# Mutating an antibody against a bacterial helicase

The antibody in this study covers a largely helical surface on a helicase from Gammaproteobacteria, where exposed hydrophobic side chains sit beside glutamines and lysines.

Target sequence: MKFRFLLWMLGLLMSRASRSNPAFQQQLAGKALTFQLQTFDGKVARHFVVSDQRITSRAGTVAEPAFAICFKDAAFGFATLQAKNKQLAFMKGIQDQDIQIKGNPGLVIWFQGLMKYLKPRKKKV

Starting antibody variable domains: VH: EVQLVQSGAEVKKPGSSVKVSCKASGGIFRYYLFSWVRQAPGQGLEWMGGISPLLGTTNYAQKFQGRVTITADESTSTAYMELSSLRSEDTAVYYCARIDQLFQDEVIWGQGTLVTVSS VL: NFMLTQPHSVSESPGKTVTISCTRSSGSIGGYYVYWYQQRPGSAPTTVIYRDDDRPSGVPDRFSGSIDSSSNSASLTISGLKTEDEADYYCQSDDLLTLIWVFGGGTKLTVL

The two are predicted to dock like this:
Amino acid sequence: MKFRFLLWMLGLLMSRASRSNPAFQQQLAGKALTFQLQTFDGKVARHFVVSDQRITSRAGTVAEPAFAICFKDAAFGFATLQAKNKQLAFMKGIQDQDIQIKGNPGLVIWFQGLMKYLKPRKKKV
Amino acid sequence: EVQLVQSGAEVKKPGSSVKVSCKASGGIFRYYLFSWVRQAPGQGLEWMGGISPLLGTTNYAQKFQGRVTITADESTSTAYMELSSLRSEDTAVYYCARIDQLFQDEVIWGQGTLVTVSS
Amino acid sequence: NFMLTQPHSVSESPGKTVTISCTRSSGSIGGYYVYWYQQRPGSAPTTVIYRDDDRPSGVPDRFSGSIDSSSNSASLTISGLKTEDEADYYCQSDDLLTLIWVFGGGTKLTVL
Repeated sequence: MKFRFLLWMLGLLMSRASRSNPAFQQQLAGKALTFQLQTFDGKVARHFVVSDQRITSRAGTVAEPAFAICFKDAAFGFATLQAKNKQLAFMKGIQDQDIQIKGNPGLVIWFQGLMKYLKPRKKKV
Repeated sequence: EVQLVQSGAEVKKPGSSVKVSCKASGGIFRYYLFSWVRQAPGQGLEWMGGISPLLGTTNYAQKFQGRVTITADESTSTAYMELSSLRSEDTAVYYCARIDQLFQDEVIWGQGTLVTVSS
Repeated sequence: NFMLTQPHSVSESPGKTVTISCTRSSGSIGGYYVYWYQQRPGSAPTTVIYRDDDRPSGVPDRFSGSIDSSSNSASLTISGLKTEDEADYYCQSDDLLTLIWVFGGGTKLTVL
């Protein structure tokens, strides 16, 4: 339940950024692909369609995504995405085979670059 | 826990080659982007090139194209940079640095390798 | 195909605040992450800011990074200056797909 909601919220954030943020829109230029985030068994999954400088998302998997990021189960996926040090949590998950990354690695790097546009801006001191 | 340890200082004659090693510990080697950066005495940082085991690609700064070769050996967790046809102006400290290519955590620097090219 | 321009030197008194700028010549500064390195004489560079505004473990919170899209620049801000902050500071930006790294020219910080 928590992981399913988190993936839904990520889809909402990306969709809104694709409509309202010119820098985010520029990162989508020339891209036409589908990617997904899921549990190993696929019972919690969301796929994201990139087309015409927009992103939409829907629950479930597709047959041939450009890449997939797979978590061993929903509780692990939720904990990983909520970790204080997400990089460390992801690397440990990959090393322990609790996370599997499948498909085009260049597109996974591109996807990670999108995350900067989804963070709330830190207040200046 | 994450460290980059480079091979020791070298003194070379003009026209020879040098090969600097950079051994990584910690993390997952396949996700490291290794970058080689040099610094001549009193100068700033100068990018030479890099290698990505994840992408299976290598790229070089145009200034060094044809003289530099960068390789990686996953079985020993070691990256290498070889610079050929050495000149006195190649006297510098040579650094390896790495970044996790997926998550772009902090860049980790090796300790540097002094290469002196003297006639 | 871009440059990062830093001031050659900056100086300020202990306890005060300094800001070091890093201006990108073409393309958006916000399109790639900016990194900041501190280098003391005779030592390897060390990371003080990564991913625009994140601090590595062990870097004091008086170090901060920011991005200003209107001036197409990044900034390193050091508050509560200490004499130990006297060093060279480099900004850097990279393209993870082409593997290219671009460094600024470096800024010498003097703490008077």

Numbering is sequential along each chain. Antibody residues are labelled heavy or light, and unlabelled residues belong to the target. All structures and binding outcomes are computed from a model of the interface, not measured.

## Round 1: heavy L54V, heavy L55F, light G31I

Heavy L54V, heavy L55F and light G31I bring a large predicted loss against the starting design. The two CDR-H2 leucines originally rest on P105, with heavy L55 also reaching I109, while light G31 only grazes the target. The variant cannot be placed reliably, so a poorer hydrophobic fit is only a possible explanation.

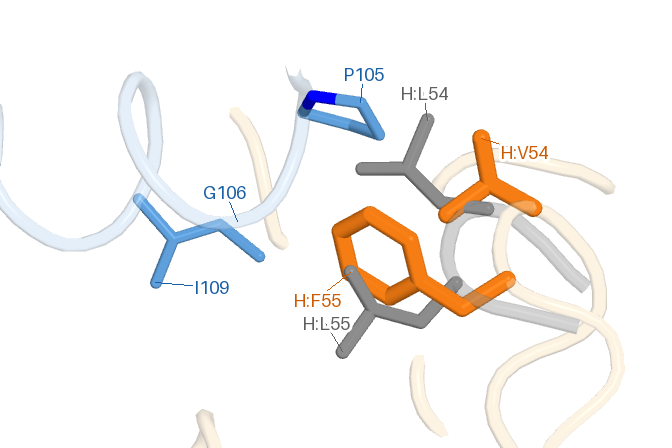
Heavy L55F and L54V are overlaid on the earlier pose near P105, G106 and I109, with old side chains gray, new ones orange and target residues blue. Here and below, any dashes link polar atoms that lie close in one sampled model; the text counts only contacts that most of the models share.

## Round 2: heavy F103W, light D52Y

Heavy F103W with light D52Y is predicted to destabilize the complex greatly. Before mutation, heavy F103 in CDR-H3 lies against Q87, F90 and Q112, and light D52 forms a salt bridge with K116. No dependable pose emerges; the larger ring, the missing charge or both could be responsible.

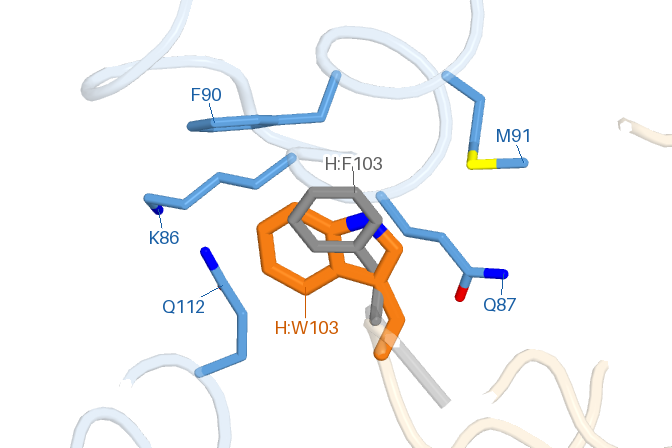
Heavy F103W is shown with Q87, F90, M91 and Q112.

## Round 3: heavy I28F, heavy F103I

With heavy I28F and heavy F103I, the antibody is predicted to bind far more weakly. Heavy I28 in CDR-H1 starts out touching M91, I94 and Q95. Both replacements remain hydrophobic, suggesting that shape matters too, though the new contacts are uncertain.

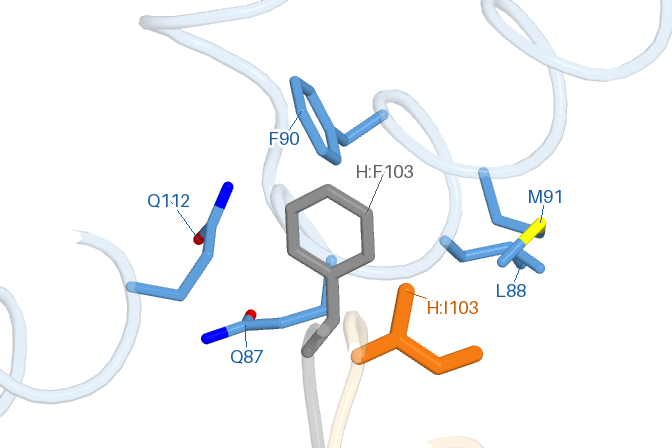
Heavy F103I appears beside Q87, F90, M91 and Q112.

## Round 4: light Y32L, light L96M

Light Y32L and light L96M give a predicted gain, and this variant becomes the current lead. Light 32 keeps its backbone hydrogen bond to K116, and light 96 in CDR-L3 stays against I109. Elsewhere, heavy L54 reaches I109, heavy L102 trades V108 for M91, and light D54 loses its salt bridge to K122. Subtle repacking may explain the gain, but neither mutation can be credited alone.

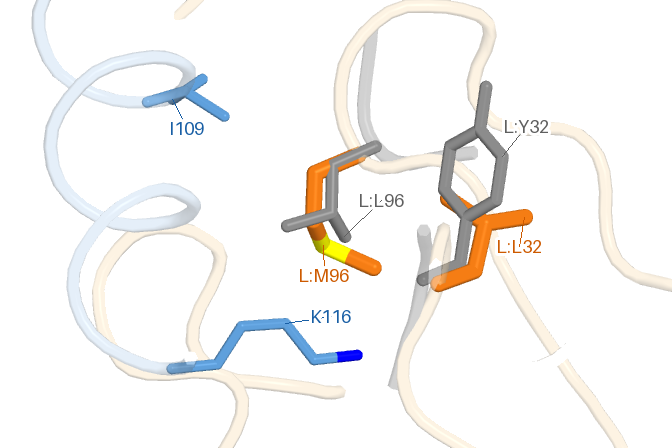
Light Y32L and L96M are drawn with I109 and K116.

## Round 5: heavy D105T, light M96L

Heavy D105T and the reversion light M96L are predicted to destabilize the complex relative to the current lead. The two positions keep their respective partners, Q87 and I109. However, heavy D100 loses a hydrogen bond to Q87, heavy L54 leaves I109, and heavy L102 returns from M91 to V108. The cost may lie in these indirect changes.

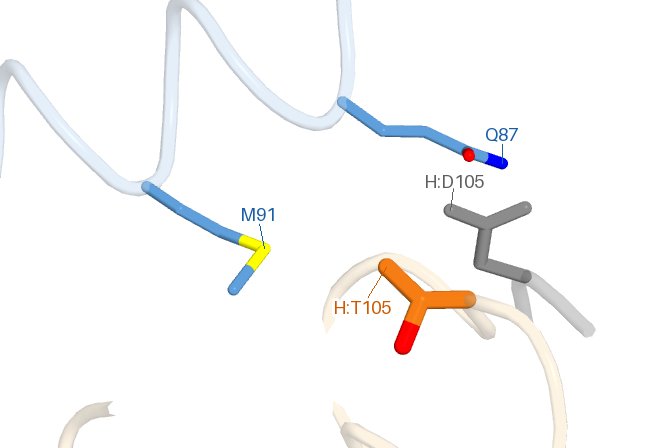
Heavy D105T is shown near Q87 and M91.

## Round 6: heavy D105T, light L32N, light Y33D

A predicted loss follows heavy D105T, light L32N and light Y33D. In a shifted pose, light D33 replaces the tyrosine's packing on K116 with a salt bridge, but light N32 loses the backbone bond to that lysine. Heavy T105 only brushes Q87 and M91, and heavy D100 loses its bond to Q87. These losses may outweigh the new charge pair.

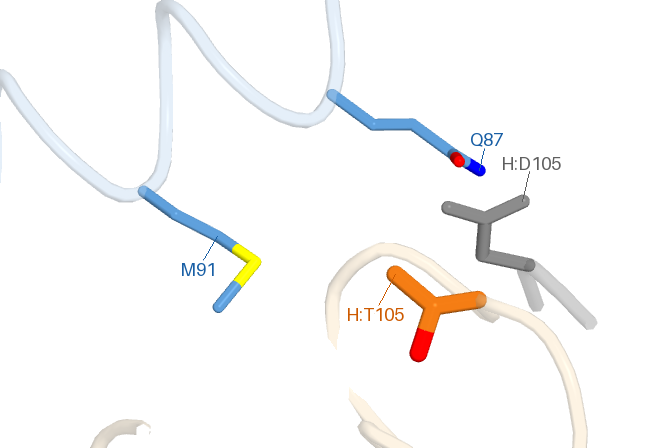
Heavy D105T appears with Q87 and M91.

## Round 7: heavy L55P, light Y33A

The variant carrying heavy L55P and light Y33A is predicted to bind more weakly. It adopts a different pose, in which heavy P55 meets G103 instead of P105 and I109, and light A33 has no lasting contact to replace the tyrosine's with K116. Smaller side chains plausibly remove support at both sites.

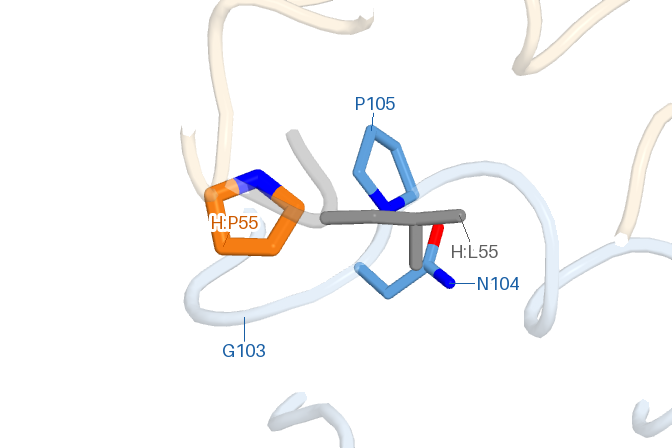
Heavy L55P is shown near G103, N104 and P105, with the old binder overlaid on the new pose.

## Round 8: heavy Q101Y, heavy F103E, light D53W

Heavy Q101Y, heavy F103E and light D53W produce a large predicted loss. In the current lead, heavy Q101 touches I109, heavy F103 contacts K86, Q87, F90 and M91, and light D53 pairs with K119 and K122. Putting a charge against hydrophobic residues while removing salt bridges is probably costly, although the model finds no trustworthy arrangement to inspect.

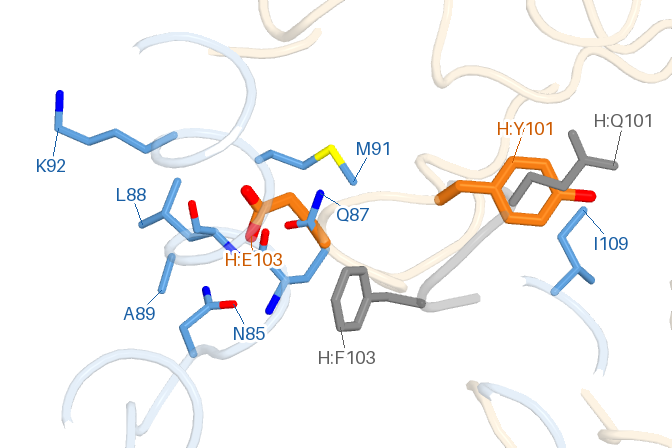
Heavy F103E and Q101Y are overlaid on the earlier pose near Q87, M91 and I109.

## Round 9: heavy Q104G, heavy D105T, light Y33D

Heavy Q104G, heavy D105T and light Y33D are predicted to stabilize the complex, and all three join the current lead. Where heavy Q104 has no consistent partner, glycine makes a backbone hydrogen bond to Q87. Heavy T105 now covers L88 and M91 as well as Q87, and light D33 forms a salt bridge with K116. As the pose shifts, heavy L102 gains V108 and I109 and heavy F103 gains I94, while heavy I28 leaves M91 and I94.

Round 6 shares two of these mutations but keeps heavy Q104 and replaces light L32. Glycine's flexibility may let CDR-H3 settle onto the helices, although retaining light L32 could also matter.

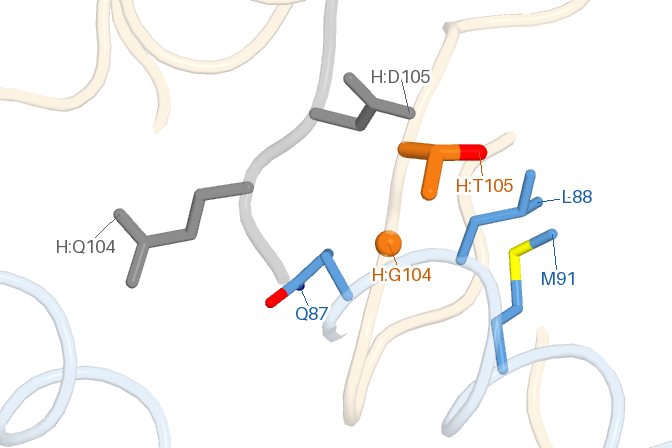
Heavy D105T and Q104G are drawn with Q87, L88 and M91.

## Round 10: heavy G104I, light D33S, light D53E

Heavy G104I, light D33S and light D53E are predicted to weaken binding sharply. The glycine's bond to Q87 and light D33's salt bridge to K116 disappear, and heavy T105 lifts off L88 and M91. Branched isoleucine may restrict the loop, while serine offers no charge. Light 53 has little contact before or after.

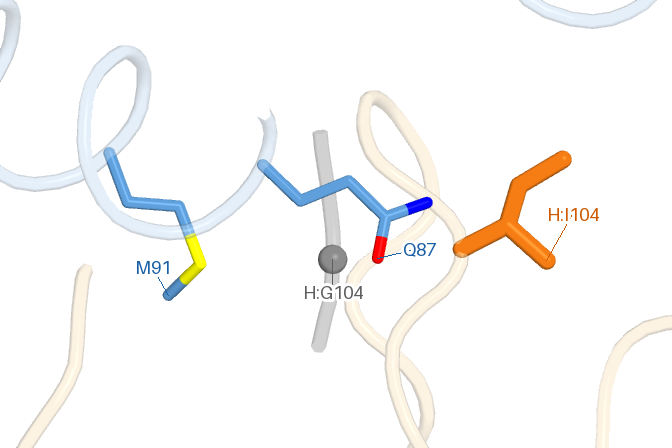
Heavy G104I is shown beside Q87 and M91.

## Round 11: heavy I28N, heavy L55G, light D33F

For heavy I28N, heavy L55G and light D33F, the predicted loss is large. Heavy 28 leaves Q95 and merely skims I94, while glycine at heavy 55 gives up P105 and I109. In the shifted pose, light F33 leans on I109 instead of pairing with K116. The new packing apparently cannot make up for what is removed.

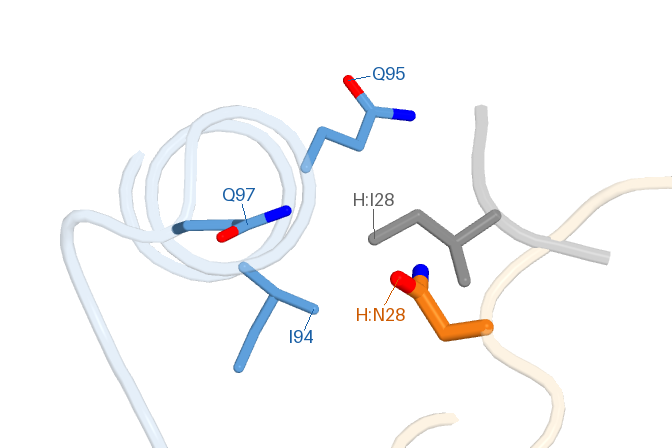
Heavy I28N appears with I94, Q95 and Q97.

## Round 12: heavy Q101N, heavy L102W, light Y50N

Heavy Q101N, heavy L102W and light Y50N are predicted to destabilize the complex severely. In the current lead, heavy Q101 touches I109, heavy L102 nestles among I94, V108 and I109, and the framework residue light Y50 hydrogen-bonds to N85. Tryptophan may be too bulky here, but the variant's pose is too uncertain to tell.

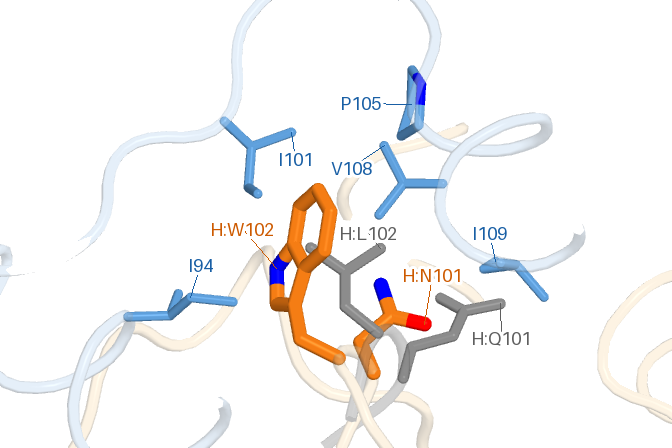
Heavy L102W and Q101N are overlaid on the earlier pose near I94, V108 and I109.

## Round 13: light L32Q, light D33E, light D53Y

With light L32Q, light D33E and light D53Y, the antibody is predicted to bind much more weakly. Beforehand, light L32 and D33 both engage K116, while light D53 hardly reaches K122. Glutamate keeps the charge but adds length, which might spoil the salt bridge. Without a reliable pose, the cause remains open.

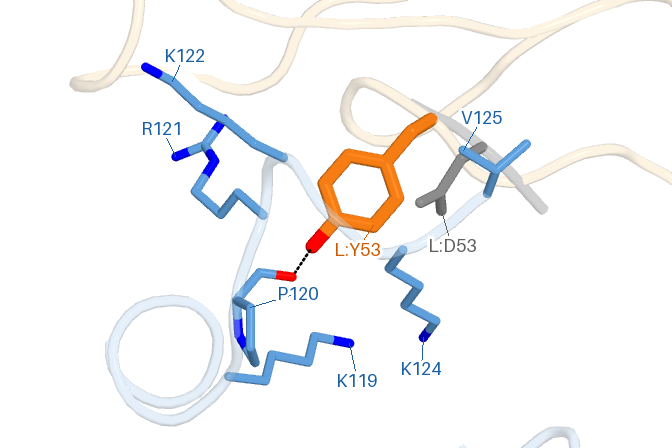
Light D53Y is drawn near K119, R121, K122 and K124.

## Round 14: heavy T105L, light D33F, light L97T

Heavy T105L, light D33F and light L97T yield a predicted loss. The pose shifts, leaving heavy L105 with only a faint touch on Q87, and light T97 keeps G106 but loses I109. Light F33 exchanges the salt bridge for packing against I109, G113 and K116. Heavy L55 and Q101 also leave I109, so poorer coverage there may contribute.

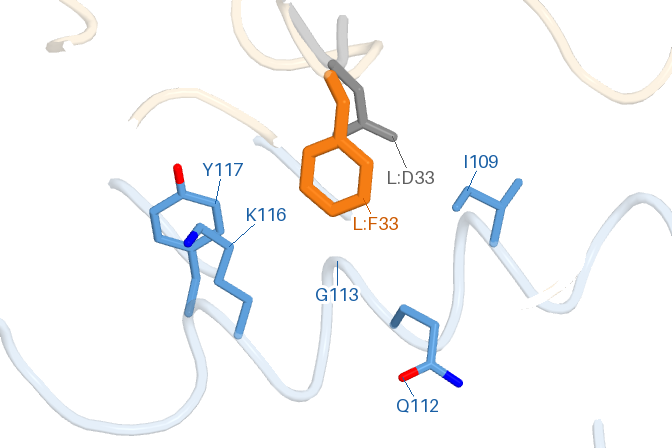
Light D33F is shown with I109, G113 and K116, with the old binder overlaid on the new pose.

## The final design and what the target wants

The best design comes from round 9 and is predicted to bind far more tightly than the start. It carries heavy Q104G and D105T with light Y32L, Y33D and L96M.

Final sequences: VH: EVQLVQSGAEVKKPGSSVKVSCKASGGIFRYYLFSWVRQAPGQGLEWMGGISPLLGTTNYAQKFQGRVTITADESTSTAYMELSSLRSEDTAVYYCARIDQLFGTEVIWGQGTLVTVSS VL: NFMLTQPHSVSESPGKTVTISCTRSSGSIGGLDVYWYQQRPGSAPTTVIYRDDDRPSGVPDRFSGSIDSSSNSASLTISGLKTEDEADYYCQSDDMLTLIWVFGGGTKLTVL

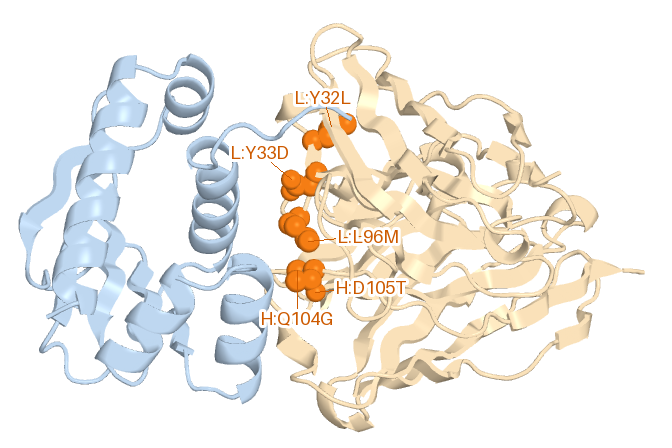
The final complex shows the target in pale blue and the antibody in pale orange, with mutated side chains as orange spheres.

The predictions favor a hydrophobic center, with heavy L102 and F103 covering the patch formed by F90, M91, I94, V108 and I109. Nonpolar side chains at heavy 54 and 55 and light 96 and 97 extend that cover around P105 and I109. At the edges, the favored combination is glycine at heavy 104 and threonine at heavy 105 near Q87, with leucine at light 32 and aspartate at light 33 engaging K116.

The predictions disfavor variants that replace heavy F103 or L55, enlarge heavy L102 or G104, or substitute light D33 once it is in place. Because every round changes several residues, these preferences apply to combinations, and even the K116 salt bridge does not guarantee a predicted gain.